# An antibody Fv against a Rhizobium periplasmic heavy metal sensor

We begin with an antibody Fv that sits against its target mainly through the light chain, with one loop of the heavy chain joining in. The target is a periplasmic heavy metal sensor from Rhizobium, possibly a single domain of it. Every structure and every effect I report comes from computation, not measurement.

The target: MKSLSEPDVDELTRGGGWGFAKPAELNGYPGPSHVLQMKDRLGLTDDQLLKVQEAFDLMQARASEEGKVFVEIERKLDAAFRSRAITESELRDLVATAEASRSRLRFIHLAAHLEVTQLLDAGQIAAYGKERGYSK

The starting design: VH: EVQLQQSGTVLARPGTSVKMSCKASGYNLKDFDIHWVKQRPGQGLEWIGSIEFRKGKTNYKQKFKGKAKLTAVTSASTAYMEVNSLTNEDSAVYYCTREKLPWVLGYWGQGTLVTVSA VL: DIQMTQTTSSLSASLGDRVTIGCRASQDISVELNWYQQKPDGAVRLLIYYAILPHSGVPSRFSGSGSGTHFSLTISNLEQEDIGTYFCHQGRSLPLTFGSGTKLEIK

Backbone model:
């Protein structure tokens, strides 16, 4: 498959963000993965840690399953063009399915950022931005 | 491999209740919803409702609110459905099914036959 | 509620035939359309999800097409084991709804 690299397939399959959460990440909405990595530096309470971990687990489970779907659709699209027999009707169906999957995947990641941000206080969010290099 | 094992056939009298079970098994313990589907003899499939294992949140088709009660015991990987005030209209096969993806019913139990007769 | 319509209630076909089963939604459901097979013994399995994607273990002779409100399931090279009833199902909004089913028989 030429449209996705091996690292792309690996990231999508394991539920990695694949750049989908940049609007949240770069605008003061921390994500669960990095918050967990920096838990000591952010001063998370035990309750916050538990809730962030739960948000991460749910996000990863859903993103992994949808990521596999997206990879499969891209594989079908690549194969359809390699066949040199793709029709406009087949293309319409494949694109509709691919874009629906991309939309669900992006929502999964952005929604996780939204949830995690509600679990943190303003000082923790500011510390996150400093640790990630987004602010002074 | 995901498998759903449902409880056995029930013969019931009108006005009583039945509680049936659906035990999920497999290697992956991810949080997936269980749905319940009704099929009357010679008829099609009708969605009853769903339950989340982790939080116990339920959704019901309006006609089944108060008629069916969905519960789950997460530690036992078992979902339950209780149908109350049984009538002949409740005679059906009831399937439990686990999501593959949200609202995609990927794995089905074998069905529980409930027969209501005087 | 979203109504799912399968206008053909039964179909009779010969081994090796190509058959197509239609399904229409009362409003736009994008690609949130699934197909299920119910065998004569009552066993139900997912065949196609998101309109066109085969579920794991489903033979390649099963294919789906469509988006929006019009959808089709095609079975190429019909086999004896394909006897059963085929249901479309929308996974777009609650309550989830099924078509009335299309019963497939081998003549």
């Amino acid at each position: 498959m030429k449209s996705l690299s091996e690292p792309d397939v690996d990231e999508l399959t394991r539920g990695g963000g694949w750049g989908f959460a940049k609007p949240a990440e770069l605008n003061g909405y921390p994500g669960p993965s990095h918050v967990l990595q920096m838990k000591d530096r952010l001063g998370l309470t035990d309750d916050q840690l538990l809730k962030v971990q739960e948000a991460f687990d749910l996000m990863q489970a859903r993103a992994s399953e949808e990521g596999k779907v997206f990879v499969e659709i891209e594989r079908k699209l690549d194969a359809a063009f390699r066949s040199r027999a793709i029709t406009e009707s087949e293309l319409r169906d494949l694109v509709a399915t691919a874009e629906a999957s991309r939309s669900r995947l992006r929502f999964i990641h952005l929604a996780a950022h939204l949830e995690v941000t509600q679990l943190l206080d303003a000082g923790q969010i500011a510390a996150y931005g400093k640790e990630r290099g987004y602010s002074k | 491999e995901v498998q759903l094992q449902q409880s056995g056939t029930v013969l019931a009298r009108p006005g009583t209740s039945v509680k049936m079970s659906c035990k999920a098994s497999g290697y992956n313990l991810k949080d997936f919803d269980i749905h319940w589907v009704k099929q009357r003899p010679g008829q099609g499939l009708e969605w009853i409702g769903s339950i989340e294992f982790r939080k116990g949140k339920t959704n019901y088709k309006q006609k089944f609110k108060g008629k069916a009660k969905l519960t789950a015991v997460t530690s036992a990987s078992t979902a339950y459905m209780e149908v109350n005030s049984l009538t002949n209209e409740d005679s059906a096969v009831y399937y439990c099914t686990r999501e593959k993806l949200p609202w995609v019913l990927g794995y089905w139990g074998q069905g529980t036959l409930v027969t209501v007769s005087a | 509620d979203i109504q799912m319509t399968q206008t053909t209630s039964s179909l009779s076909a010969s081994l090796g035939d190509r058959v197509t089963i239609g399904c229409r939604a009362s409003q736009d459901i994008s690609v949130e359309l699934n197909w299920y097979q119910q065998k004569p013994d009552g066993a139900v399995r997912l065949l196609i999800y998101y309109a066109i994607l085969p579920h794991s273990g489903v033979p390649s002779r099963f294919s789906g097409s469509g988006s929006g409100t019009h959808f089709s399931l095609t079975i190429s090279n019909l086999e004896q084991e394909d006897i059963g009833t085929y249901f479309c199902h929308q996974g777009r909004s609650l309550p989830l709804t099924f078509g009335s089913g299309t019963k497939l028989e081998i003549k």

Numbering runs sequentially along each chain. Light CDR-L2 makes much of the contact with this helical surface: Tyr50 lies on target Val69 and hydrogen-bonds to Arg104, while Ile52, Leu53 and Pro54 together cover target Ile73, Lys76, Asp93, Leu94 and Thr97. Light Glu32 forms a salt bridge with target Arg104, and heavy Leu101 rests on target Glu65 and Val69. This is our current lead.

## 1. Heavy Lys100→His + light Pro54→Trp

Heavy Lys100→His + light Pro54→Trp is a predicted step back from the current lead. Heavy Lys100, in CDR-H3, only grazes target Glu65, and light Pro54 leans on target Lys76. The variant has no reliable pose, and we cannot tell which mutation is responsible.

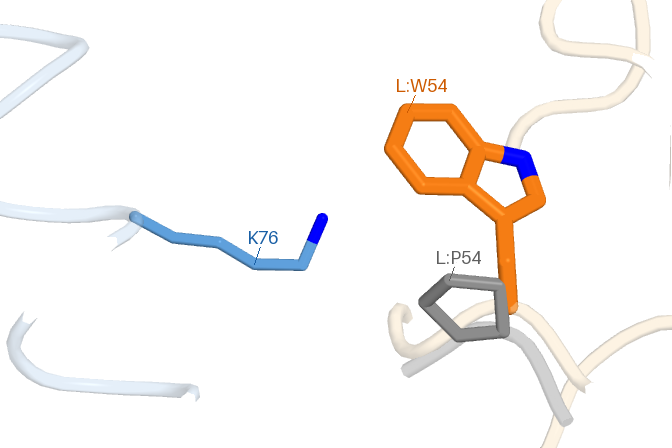
Light Pro54→Trp beside target Lys76, with the old side chain gray, the new one orange and the target's residues blue. These views use one predicted model apiece and draw its polar contacts as dashes; the text goes by what most predictions agree on, which may be fewer bonds.

## 2. Heavy Arg54→Tyr

When we examine heavy Arg54→Tyr, the computed result is a loss of binding. This CDR-H2 arginine just brushes target Glu54, Asp57 and Leu58, and the tyrosine variant cannot be placed with confidence. A positive charge may be useful near those two acids even without close contact.

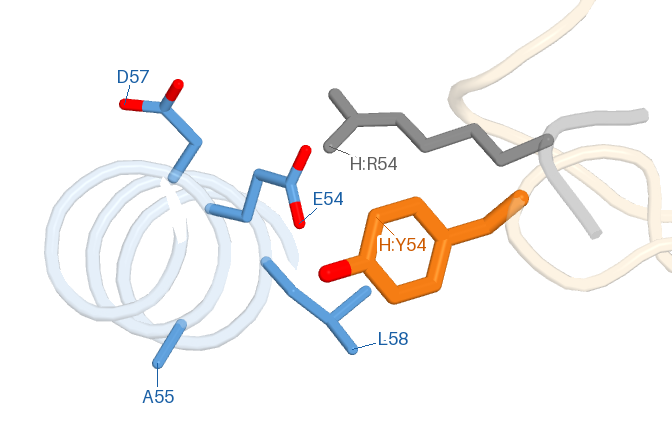
Heavy Arg54→Tyr, laid onto the earlier design's pose, with target Glu54, Ala55, Asp57 and Leu58.

## 3. Light Tyr49→Gly

If we make light Tyr49→Gly, the Fv is expected to bind worse. This framework tyrosine covers target Val69, and with glycine the pose becomes uncertain. Removing the whole side chain probably exposes the valine and may also loosen the neighboring CDR-L2.

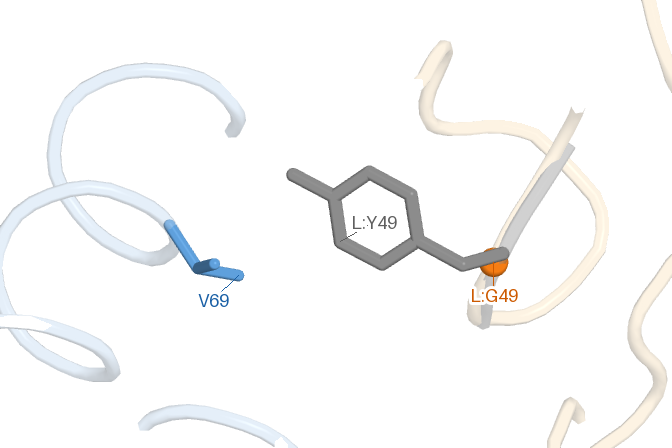
Light Tyr49→Gly with target Val69.

## 4. Light Ile52→Val

We try light Ile52→Val, and predicted binding drops. The isoleucine nestles against target Asp93, Leu94 and Thr97, whereas the valine variant has no dependable pose. Valine is just one carbon smaller, which suggests that this spot needs isoleucine's reach.

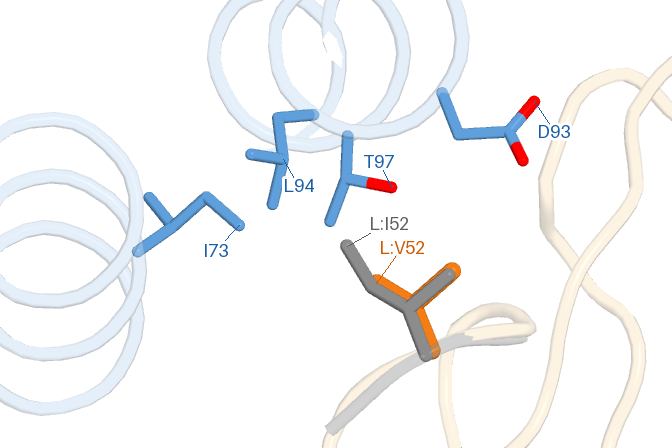
Light Ile52→Val with target Ile73, Asp93, Leu94 and Thr97.

## 5. Light Leu53→Met

As for light Leu53→Met, it is predicted to bind more tightly. Methionine keeps leucine's contacts with target Ile73, Lys76 and Thr97 and adds Glu72, while light Tyr50 now also touches target Glu66. A longer, flexible hydrophobic chain plausibly fits better along the isoleucine and the carbon stems of the charged residues. This variant becomes the current lead.

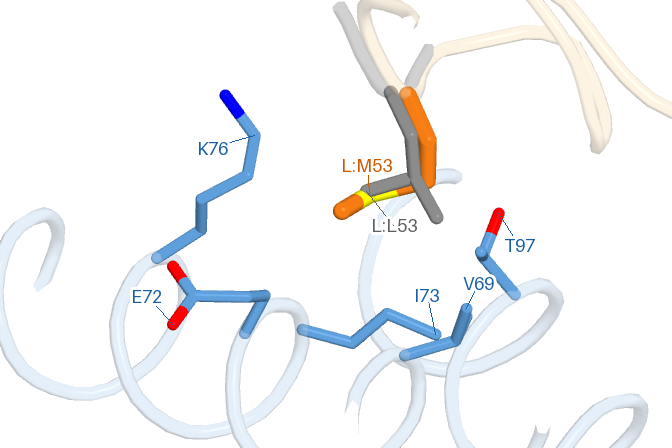
Light Leu53→Met with target Val69, Glu72, Ile73, Lys76 and Thr97.

## 6. Light Ile52→Val

Light Ile52→Val, now alongside Met53, is a computed regression from the current lead. Again, isoleucine's packing against target Asp93, Leu94 and Thr97 gives way to an uncertain pose. The methionine next door apparently does not make up for the missing carbon.

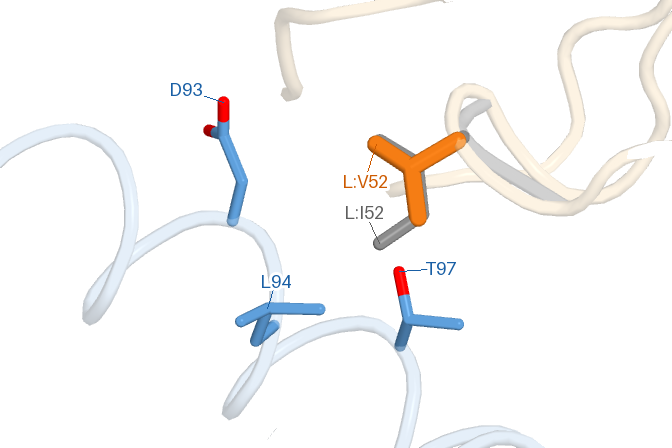
Light Ile52→Val with target Asp93, Leu94 and Thr97.

## 7. Heavy Phe32→Asn

For heavy Phe32→Asn, the result is a large loss in predicted binding. In the current lead, this CDR-H1 ring lies against target Glu65, and with asparagine no convincing pose emerges. That contact alone hardly explains so large an effect, so the ring may also support the surrounding loops.

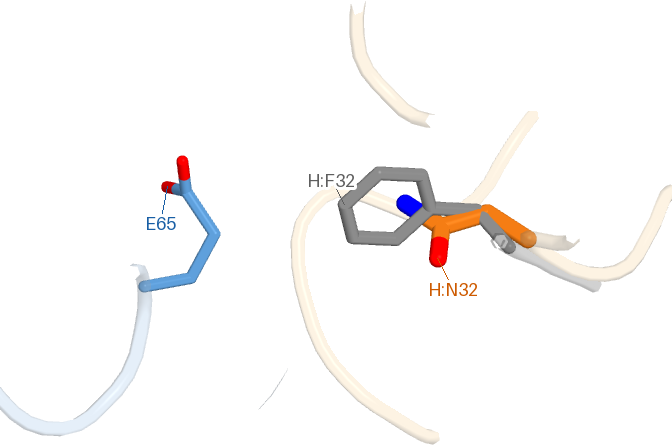
Heavy Phe32→Asn with target Glu65.

## 8. Heavy Arg54→Val + light Ile52→Arg

With heavy Arg54→Val + light Ile52→Arg, we expect far worse binding. Heavy Arg54 by now packs against target Glu54 and Leu58 and forms a salt bridge with Glu115, which valine cannot do. Meanwhile, light position 52 takes a long, charged side chain beside hydrophobic target Leu94. The pose is unreliable, and either mutation could account for the loss.

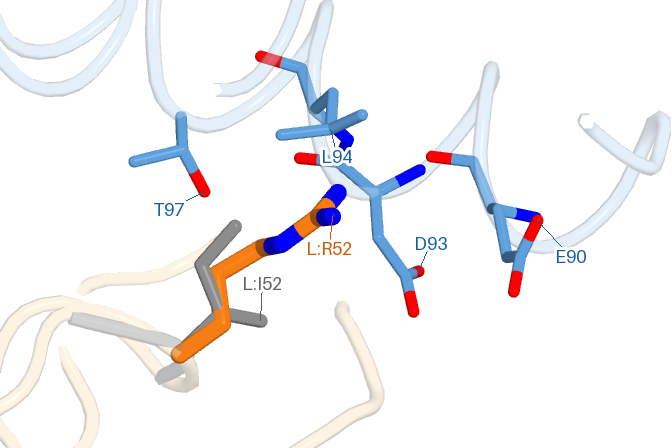
Light Ile52→Arg, laid onto the earlier design's pose, with target Glu90, Asp93, Leu94 and Thr97.

## 9. Heavy Asp31→His

We try heavy Asp31→His, and computed binding rises. In CDR-H1, aspartate touches only target Ala61, while histidine spreads across Asp57, Leu58 and Ala61. The ring offers more surface for packing, and removing a negative charge near target Asp57 probably helps too. We carry this forward as the current lead.

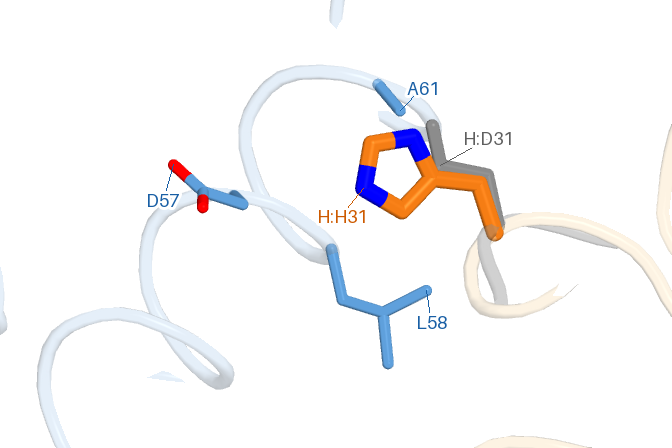
Heavy Asp31→His with target Asp57, Leu58 and Ala61.

## 10. Light Ser30→Asn

Turning to light Ser30→Asn, it is predicted to bind much like the current lead. Neither residue makes lasting contact with the target from this CDR-L1 position, so the polar swap seems to matter little. We keep the serine.

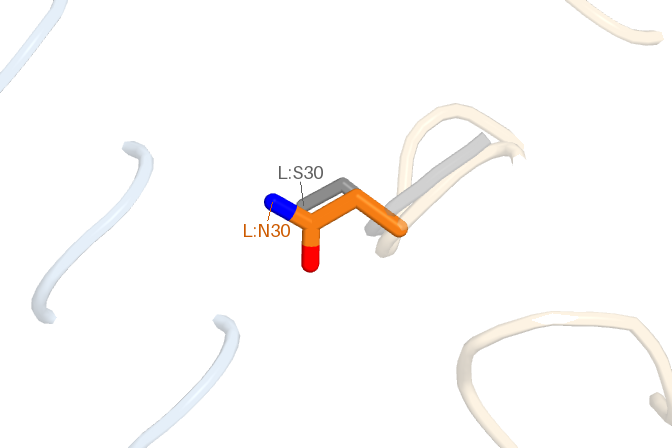
Light Ser30→Asn, with no target residue close enough to be drawn.

## 11. Light Tyr50→Lys

Light Tyr50→Lys sets predicted binding back from the current lead. Tyrosine hydrogen-bonds to target Glu66 and Arg104 and packs against both, as well as Val69 and Thr97. Lysine manages only a faint touch on Thr97. It fills the site poorly, and its positive charge may be unwelcome near target Arg104.

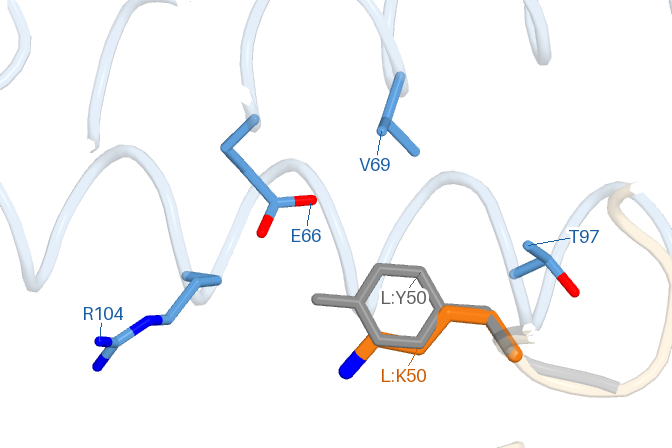
Light Tyr50→Lys with target Glu66, Val69, Thr97 and Arg104.

## 12. Light Met53→Trp + light Pro54→Glu

Examining light Met53→Trp + light Pro54→Glu, we find a loss in modelled binding. Tryptophan keeps all of methionine's partners and adds a hydrogen bond to target Thr97, while neither proline nor glutamate holds a steady contact here.

Heavy Phe32 gains target Ala61 and heavy Leu101 gains Val69, but light Ile52 leaves target Leu94 and light Gly66 loses its backbone hydrogen bond to target Asp93. The bulkier ring or the loss of proline's rigidity could be shifting CDR-L2; we cannot separate the two.

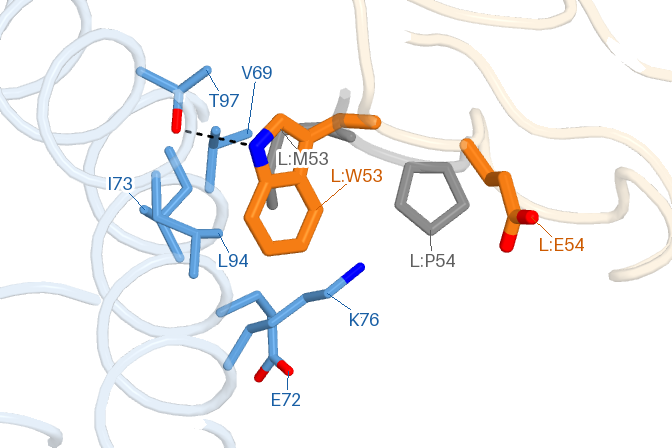
Light Met53→Trp + light Pro54→Glu with target Val69, Glu72, Ile73, Lys76, Leu94 and Thr97.

## 13. Heavy Leu101→Arg

If we make heavy Leu101→Arg, the Fv is expected to bind far worse. Leucine rests on target Glu65 and Glu66. Arginine forms salt bridges with both, hydrogen-bonds to the Glu65 backbone and touches Val69. Elsewhere, heavy Phe32 gains target Arg62, and heavy Lys30 loses its salt bridge to target Glu54.

These attractive-looking contacts do not explain the outcome. Perhaps burying a charge here costs more than the salt bridges repay.

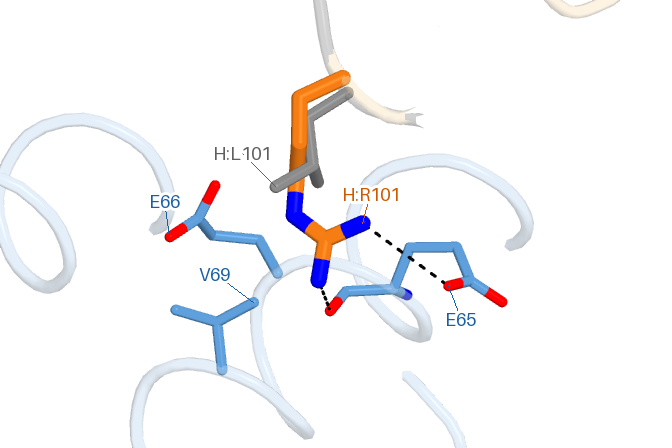
Heavy Leu101→Arg with target Glu65, Glu66 and Val69.

## 14. Light Tyr50→Val

We try light Tyr50→Val, and predicted binding holds about steady. Valine gives up target Glu66, Val69 and Arg104, keeping only Thr97, through packing and a backbone hydrogen bond. The heavy chain adjusts: Phe32 and Leu101 leave target Glu65 for Ala61 and Val69, respectively, and heavy Lys100 forms a salt bridge with Glu65.

These shifts may compensate, and tyrosine's side-chain hydrogen bonds appear dispensable. The current lead keeps its tyrosine.

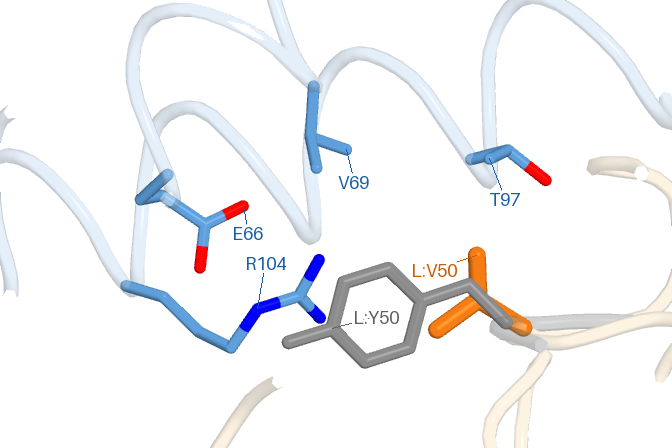
Light Tyr50→Val with target Glu66, Val69, Thr97 and Arg104.

## 15. Heavy Leu101→Trp

As for heavy Leu101→Trp, its computed binding roughly matches the current lead's. Tryptophan trades target Glu65 and Glu66 for Arg62, Arg104, Phe107 and Ile108. Light Tyr50, however, loses its hydrogen bond to target Glu66 and its contact with Val69. The new hydrophobic packing may simply offset those losses, and leucine stays.

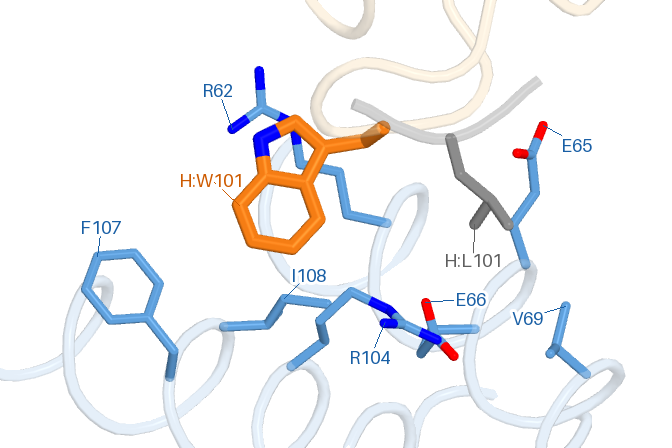
Heavy Leu101→Trp with target Arg62, Glu65, Glu66, Val69, Arg104, Phe107 and Ile108.

## 16. Light Tyr50→Trp

Light Tyr50→Trp is a large predicted regression from the current lead. Tryptophan retains tyrosine's packing partners and adds target Ile73 and Ser101, but loses the hydrogen bonds to Glu66 and Arg104. Since valine loses those bonds without penalty, crowding by the larger ring is the likelier explanation.

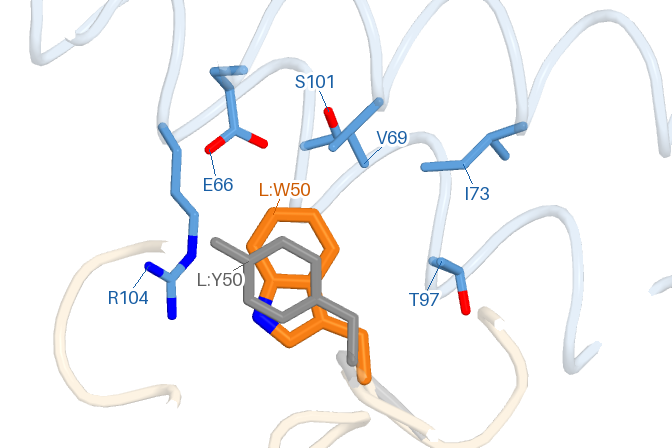
Light Tyr50→Trp with target Glu66, Val69, Ile73, Thr97, Ser101 and Arg104.

## 17. Heavy Leu29→Ser + heavy His31→Tyr

For heavy Leu29→Ser + heavy His31→Tyr, the result is a large gain in predicted binding. Tyrosine keeps histidine's contacts with target Asp57, Leu58 and Ala61 and adds a backbone hydrogen bond with Arg62. Heavy Phe32 gains target Ala61 and Arg62, though heavy Lys30 loses its salt bridge to target Glu54.

Position 29 has no stable target contact before or after, but serine could let CDR-H1 settle differently, so neither mutation gets sole credit. Both are carried forward.

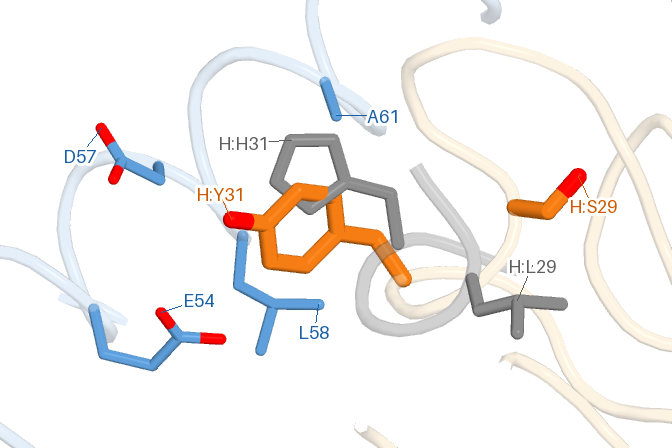
Heavy Leu29→Ser + heavy His31→Tyr with target Glu54, Asp57, Leu58 and Ala61.

## What this target wants from a binder

That variant is the best overall, with a confidently modelled interface and far better predicted binding than the start. It carries heavy Leu29→Ser + heavy Asp31→Tyr + light Leu53→Met.

The final design: VH: EVQLQQSGTVLARPGTSVKMSCKASGYNSKYFDIHWVKQRPGQGLEWIGSIEFRKGKTNYKQKFKGKAKLTAVTSASTAYMEVNSLTNEDSAVYYCTREKLPWVLGYWGQGTLVTVSA VL: DIQMTQTTSSLSASLGDRVTIGCRASQDISVELNWYQQKPDGAVRLLIYYAIMPHSGVPSRFSGSGSGTHFSLTISNLEQEDIGTYFCHQGRSLPLTFGSGTKLEIK

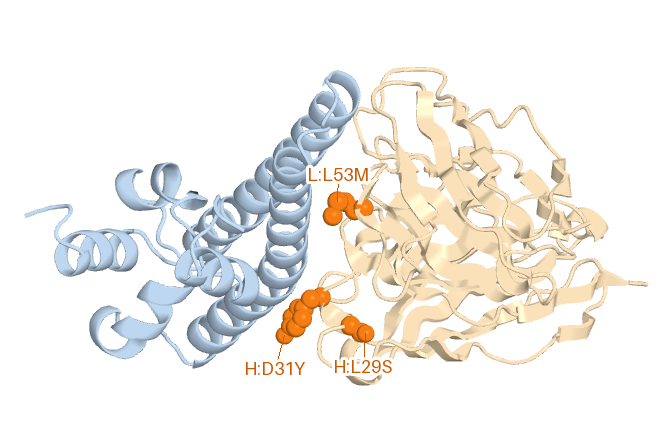
The whole final complex, with the target pale blue, the binder pale orange and the side chains that differ from the start as orange spheres.

On the heavy chain, the predictions favor rings in CDR-H1: Tyr31, paired with Ser29, over target Asp57, Leu58 and Ala61, and Phe32 over target Ala61, Arg62 and Glu65. They favor a positive Arg54 near target Glu54 and Glu115, and a hydrophobic residue at 101, where leucine and tryptophan fare about equally.

On the light chain, they favor close hydrophobic packing: Tyr49 on target Val69, Ile52 against target Leu94 and Thr97, and a flexible Met53 along target Glu72, Ile73 and Lys76. Position 50 accepts tyrosine or valine. The final model also has salt bridges from heavy Asp33 to target Arg62 and from light Glu32 to target Arg104, though no variant tests them.

The predictions argue against shrinking light Tyr49, light Ile52 or heavy Phe32, against lysine or tryptophan at light 50, and against arginine at heavy 101, however inviting the nearby glutamates look. What they favor is side chains that fit the surface, since extra contacts alone do not reliably improve a design.